# Side-chain mutations at the interface of a minibinder and a nucleotidyltransferase domain protein

A tryptophan in a loop is the landmark of this site on a nucleotidyltransferase domain-containing protein from Bacilli. The site also includes hydrophobic helical residues and a cluster of acidic side chains, and an 85-residue minibinder meets it with its second and third helices. All structures and binding effects described here are computed, not measured.

Target sequence: MNNYKFNEFINIARKLNDLDIIPMLMGSVGLEVVTGKSWESQDLDIHVPGDKRGWEVPPELSIFKWDEIMNVMTSMGYRLIDLHEHEFSKDGLSVEFGIIDTLPEFAGIQLEELEIHQREDVKLYLLNPKQYLCV

Starting binder: SELEEFKRQLEYYKAKVKEIRENLDDFSPDEARELRRDVKHVAMAAAIAYAFDEDPSPELKKVANEFLRAKREAKKALREVRRSN

This is the structural model for those sequences.
Amino acid sequence: MNNYKFNEFINIARKLNDLDIIPMLMGSVGLEVVTGKSWESQDLDIHVPGDKRGWEVPPELSIFKWDEIMNVMTSMGYRLIDLHEHEFSKDGLSVEFGIIDTLPEFAGIQLEELEIHQREDVKLYLLNPKQYLCV
Amino acid sequence: SELEEFKRQLEYYKAKVKEIRENLDDFSPDEARELRRDVKHVAMAAAIAYAFDEDPSPELKKVANEFLRAKREAKKALREVRRSN
């Protein structure tokens, strides 16, 4: 599987690790990584620490270290195209940020259950197959 | 069958997204957000059904891909409702 989207996630995650953020790769690209199957995904869904109340909090306040994350993304050539969705775009690739702290209520996944994976010097979270079935 | 149920849901949600996009003044941002949330849930369910099937049909793969497009259209619908309100 040639997954340029996973490689781009790793590039973003490396910079987020410098901010002491361990991101989670979710959505269809994360599912591709866990299962080895591919489809027509055009989006990266990246979850980071934030307010567990999620959408009930104003979008500029719901993700922790949001200003720093915006600086990282713009330094990589992304444009913020939707603050409400925390969505950036570069060259047709969409990157949306979600909130890890909503997982307990949303999917019954306790934060203590999340496993850190490592790819070289980059730390990230991936849901295992059982956890994906809860999403 | 599970595949036929996904096909029915896909057509239902495509029609709902179209209805919102064609009648922006009739819908609130909260209503559009709920639709987007529902489409995301079913799109993930279809993706999971495809991804964990050991020998998935080409039609199941096609439906999973169509749900990804419907999800993007639902996001556009929400954005348009917000601008209209």

Each trial applies mutations to the template, the best design so far, and is compared with it. Mutations always refer to the binder.

## Trial 1: A51T and K61R

A51T with K61R is expected to weaken the complex, so neither is kept. In helix 2, Ala51 nestles against target Leu31, Thr35 and Trp39. Threonine keeps the backbone hydrogen bond to target Lys37 but loses Leu31 and Trp39, suggesting that its branched side chain fits poorly. Position 61, in helix 3, only grazes target Ser38 with either residue.

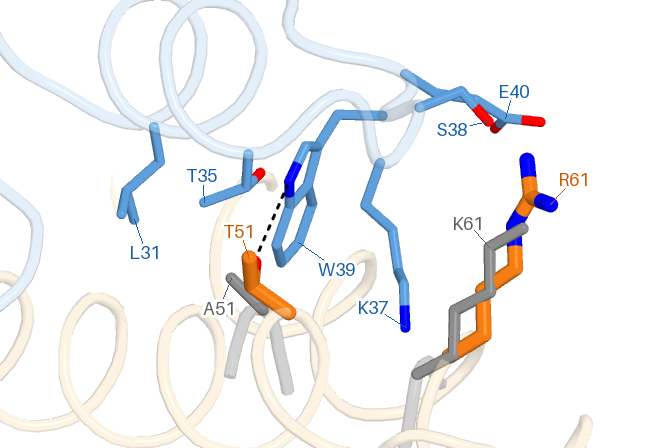
A51T and K61R near target Leu31, Thr35, Ser38 and Trp39, with old side chains gray, new ones orange and target residues blue. Throughout, dashed lines are the polar contacts of just the one model drawn; the description keeps to bonds found in a majority of the models.

## Trial 2: A45R and L78V

Together, A45R and L78V raise predicted affinity, and both enter the template. Ala45 in helix 2 has no lasting contact, whereas the long arginine hydrogen-bonds to the backbone of target Val135. Position 78 in helix 3 merely trades a faint contact with target Glu85 for one with Asp82. The new bond is the likelier explanation, although the mutations are not tested separately.

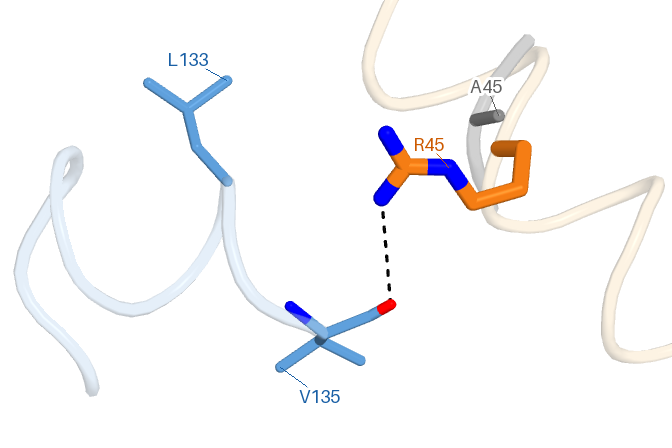
A45R beside target Leu133 and Val135.

## Trial 3: R36N and R72L

R36N with R72L appears inconsequential for modelled binding, and the template stays. Asn36 in helix 2 gives up salt bridges to target Glu87 and Glu96, while Leu72 in helix 3 rests against target Gln42 instead of hydrogen-bonding to it. New bridges from binder Lys71 and Lys75 to target Asp43 and Glu96 may compensate.

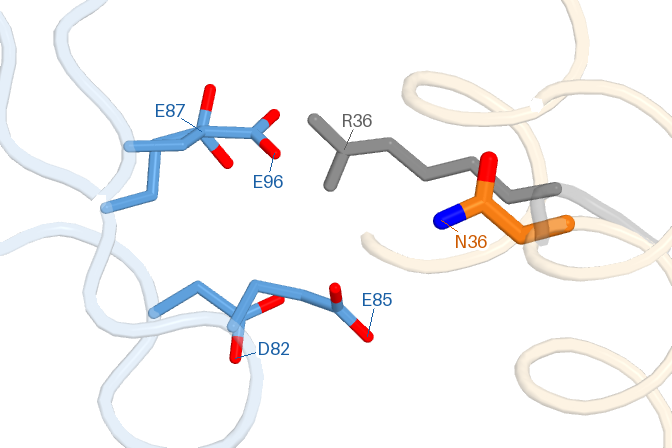
R36N among target Asp82, Glu85, Glu87 and Glu96.

## Trial 4: K40Y and A47M

The K40Y and A47M variant's engagement with the target is predicted to fade, and it is set aside. In helix 2, Met47 adds target Ser28 to alanine's contact with Trp39, but the uncharged Tyr40 forfeits lysine's salt bridges to target Glu85 and Glu96. Losing a positive charge opposite these acids plausibly outweighs the extra packing.

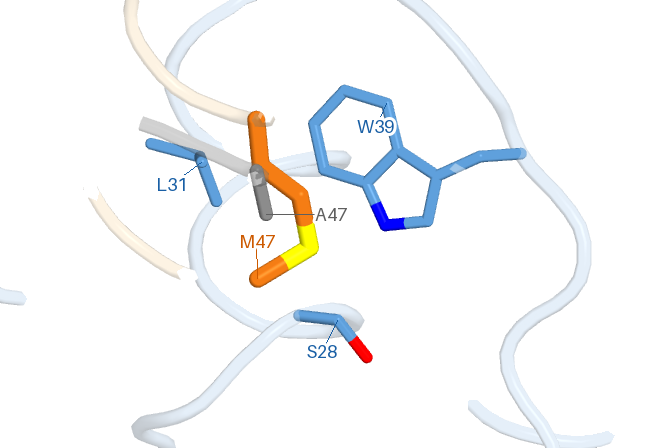
A47M with target Ser28, Leu31 and Trp39.

## Trial 5: A51E and R72K

A51E with R72K is expected to loosen the complex and is not retained. Glu51 gains a hydrogen bond to target Thr35 but loses Trp39, and it places a carboxylate against the target's hydrophobic Leu31. Because Lys72 preserves the hydrogen bond to target Gln42, suspicion falls on position 51.

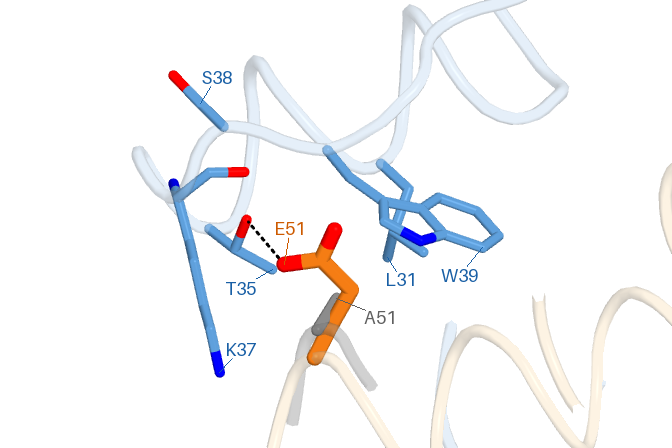
A51E near target Leu31, Thr35, Lys37 and Trp39.

## Trial 6: R37L and A51T

In this binder, R37L and A51T lower computed affinity, leaving the template unchanged. Arg37 in helix 2 lies against target Trp55 and forms a salt bridge with Glu85, while leucine sustains neither contact. Thr51 again loses target Leu31 and Trp39, so either mutation could be responsible.

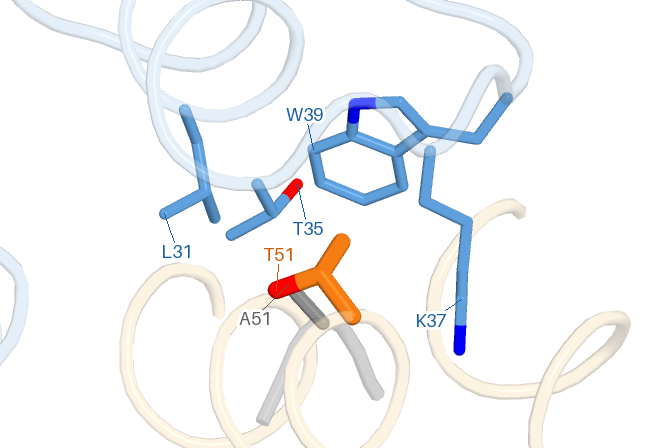
A51T beside target Leu31, Thr35, Lys37 and Trp39.

## Trial 7: A47L and L68Q

A47L with L68Q appears beneficial to predicted binding, and both are carried forward. Where Ala47 reaches only target Trp39, leucine also meets Ser28 and Leu31. In helix 3, Gln68 abandons the old leucine's packing against target Trp39 and Glu40. Filling the largely nonpolar space at position 47 probably more than repays that loss.

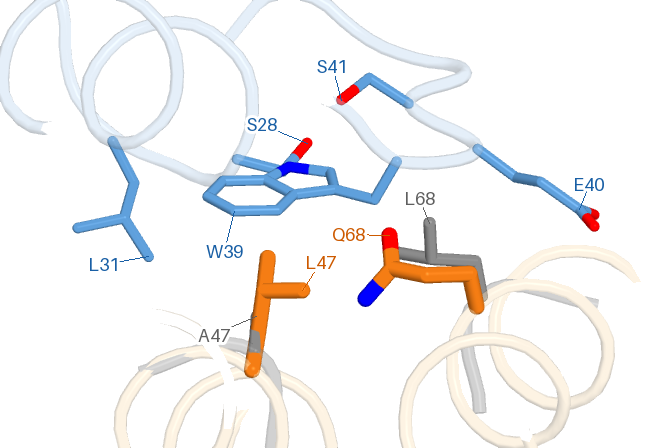
A47L and L68Q with target Ser28, Leu31, Trp39 and Glu40.

## Trial 8: R37V and K71R

With R37V and K71R, modelled engagement fades, and the template stands. Arg71 in helix 3 turns a marginal contact with target Asp43 into a salt bridge. Val37, however, loses the bridge to target Glu85, and binder Arg33 shifts from target Asp82, His84 and Glu85 to Trp55. The disturbance seems to cost more than the new bridge returns.

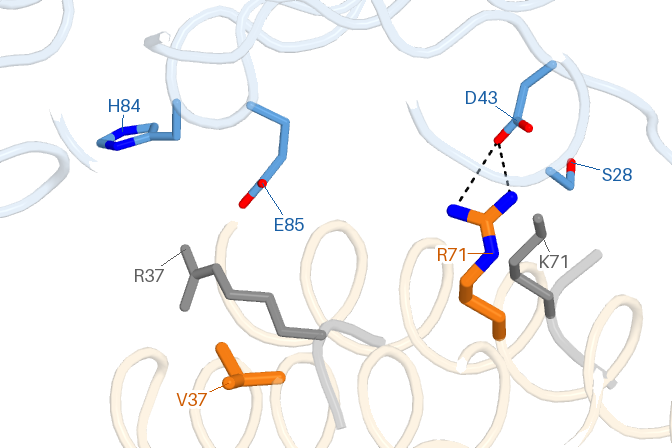
K71R and R37V near target Asp43, His84 and Glu85.

## Trial 9: L47K and I48V

L47K with I48V is expected to weaken the complex greatly and is discarded. Lys47 keeps leucine's partners and adds a hydrogen bond to target Ser28, while neighbouring Val48 still meets target Leu31, Tyr132 and Leu133. These contacts do not explain so large a fall. Partly burying a charge, or fitting less snugly with the shorter valine, could account for it.

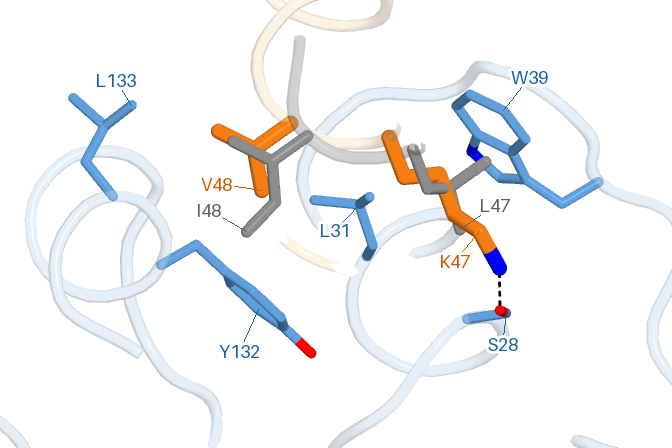
L47K and I48V among target Ser28, Leu31, Trp39, Tyr132 and Leu133.

## Trial 10: R37P and K75L

R37P and K75L together reduce predicted affinity, so neither is kept. Pro37 loses the salt bridge to target Glu85 and, lacking a backbone amide hydrogen, may also distort helix 2. In helix 3, Leu75 removes a positive charge that lightly touches target Asp43, Glu87 and Ser94, and makes no stable contact of its own.

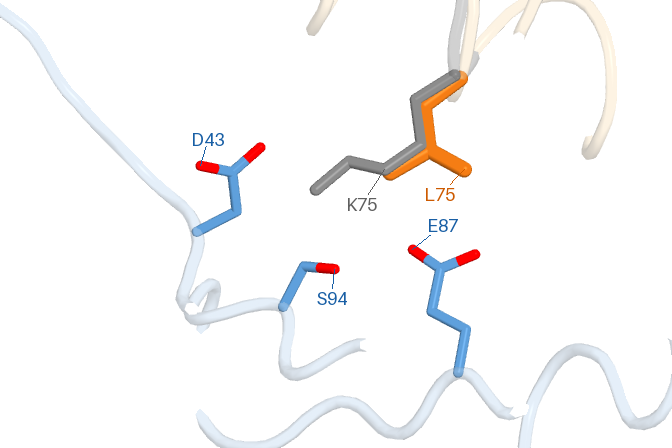
K75L with target Asp43, Glu87 and Ser94.

## Trial 11: Y50W and D53H

Y50W with D53H appears neutral for computed binding and is not adopted. Both original residues only brush target Lys37. Trp50, late in helix 2, packs against target Lys37 and Trp39, and His53 in the following loop makes a backbone hydrogen bond to that lysine. These added contacts may be too peripheral to matter.

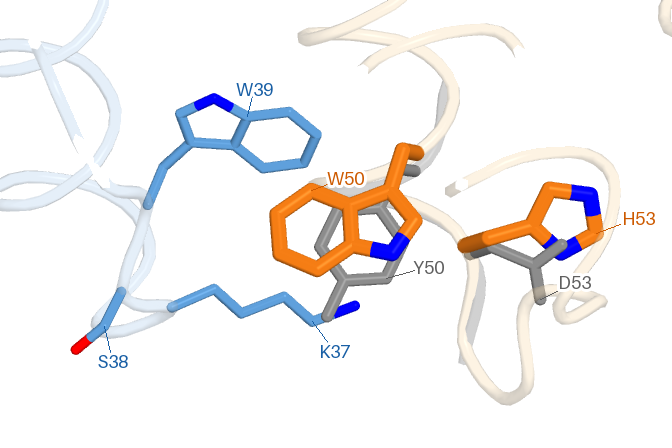
Y50W and D53H beside target Lys37, Ser38 and Trp39.

## Trial 12: Y50V and N65Y

The Y50V and N65Y variant's engagement is predicted to decline, and the template stays. Val50 exchanges a faint touch on target Lys37 for packing against Trp39, and position 65 in helix 3 has no persistent contact either way. Neither explains the result, although binder Arg33 again leaves target Asp82, His84 and Glu85.

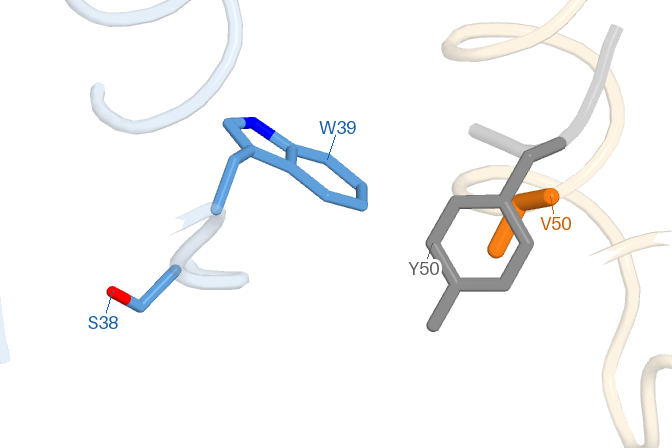
Y50V near target Ser38 and Trp39.

## Trial 13: H41Y and Y50F

H41Y with Y50F is expected to leave the complex about as strong, and neither is carried forward. Position 41 in helix 2 skims target Val135 with either ring, while Phe50 only grazes target Lys37 and Trp39. The hydroxyl of binder Tyr50 therefore seems dispensable.

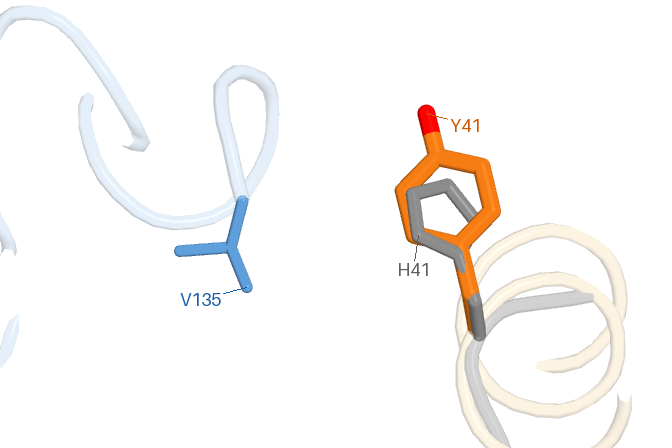
H41Y beside target Val135.

## Trial 14: R36K and N65Y

R36K and N65Y raise modelled affinity, and both join the template. Arg36 pairs with target Glu87 and Glu96, whereas lysine pairs with Glu85 and Glu96 and lies along Glu85. Binder Lys71 and Lys75 also gain salt bridges to target Asp43 and Glu96. Tyr65 scarcely reaches target Ser38 and Trp39, so a better arrangement of charges is the more plausible cause, though unproven.

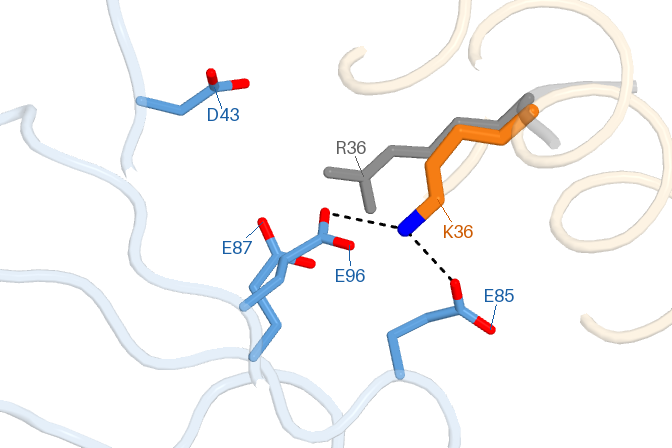
R36K among target Asp43, Glu85, Glu87 and Glu96.

## Trial 15: F52Y and D53W

F52Y with D53W appears severely detrimental to predicted binding and is dropped. At the end of helix 2, Phe52 sits among target Leu31, Thr35, Pro129, Tyr132 and Leu133. Tyrosine retains only Thr35 and Pro129, suggesting that this hydrophobic pocket accommodates a hydroxyl poorly. Position 53 stays in slight contact with target Lys37, though tryptophan's bulk may contribute.

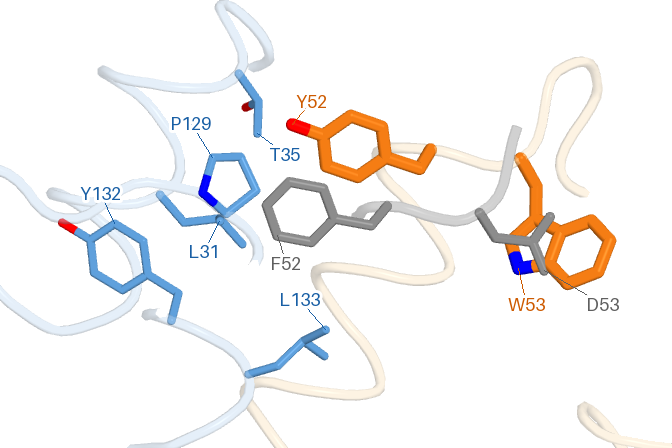
F52Y and D53W with target Leu31, Thr35, Pro129, Tyr132 and Leu133.

## Trial 16: R37M and D53Q

With R37M and D53Q, computed engagement fades sharply, and the template stands. Here Arg37 rests on target Trp55, hydrogen-bonds to the His84 backbone and pairs with Glu85. Methionine, long but uncharged, only brushes that glutamate. Since Gln53 gains a backbone hydrogen bond to target Lys37, the missing arginine is the likelier cause.

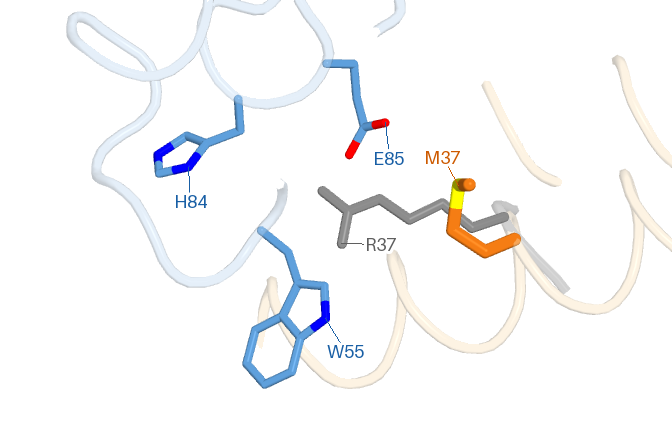
R37M near target Trp55, His84 and Glu85.

## Trial 17: R45Q and K75E

R45Q with K75E is expected to weaken the complex and is not kept. Gln45 loses arginine's hydrogen bonds to the backbone of target Leu133 and Val135. Glu75 surrenders salt bridges to target Asp43 and Glu96 and a hydrogen bond to Ser94, and brings a like charge close to Asp43. Both changes plausibly contribute.

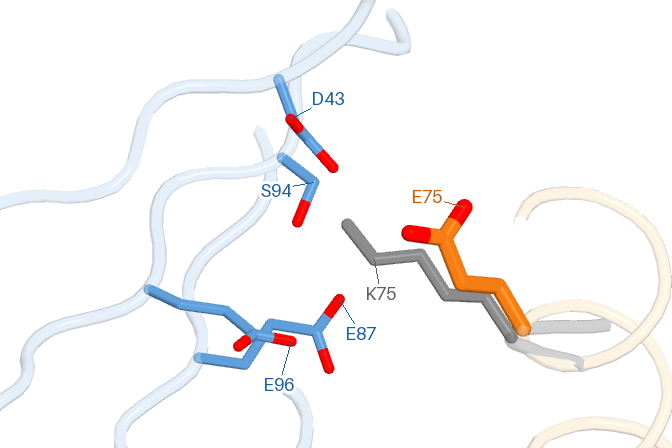
K75E among target Asp43, Glu87, Ser94 and Glu96.

## The design with R36K, A45R, A47L, N65Y, L68Q and L78V

The best design overall is that of trial 14, which also carries the mutations of trials 2 and 7. It is predicted to bind far better than the starting binder, and its interface is modelled with confidence.

Final binder: SELEEFKRQLEYYKAKVKEIRENLDDFSPDEARELKRDVKHVAMRALIAYAFDEDPSPELKKVAYEFQRAKREAKKAVREVRRSN

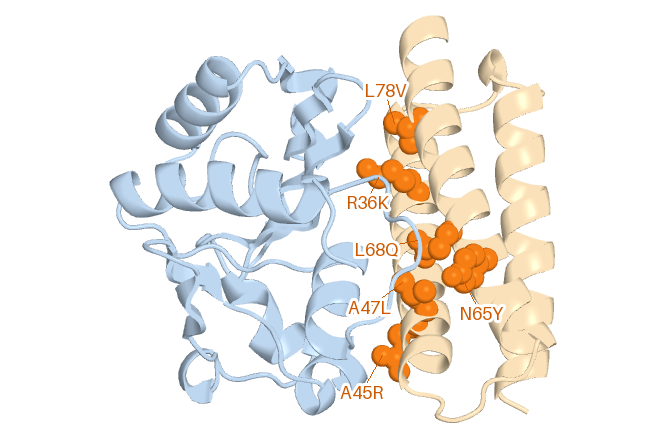
The final complex, with the target pale blue, the binder pale orange and side chains that differ from the start as orange spheres.

## What the target wants from a binder

The predictions favor close nonpolar packing around target Leu31, Trp39 and Leu133, supplied by binder Leu47, Ile48, a small Ala51 and Phe52. Opposite target Asp43, Asp82, Glu85 and Glu96, they favor positive side chains at binder positions 33, 36, 37, 40, 71 and 75. Arg37 has the strongest support, since every variant replacing it fares worse, whereas the charge at 36 can be lost with little predicted effect. At 45, an arginine that reaches the target backbone is favored. Position 50 tolerates different aromatic rings.

Because the mutations come in pairs, each individual preference remains an inference. With that caution, the predictions argue against lysine at 47 combined with a shorter residue at 48, threonine or glutamate at 51, a hydroxyl on the ring at 52, and removing or reversing the positive charge at 37, 40, 45 or 75.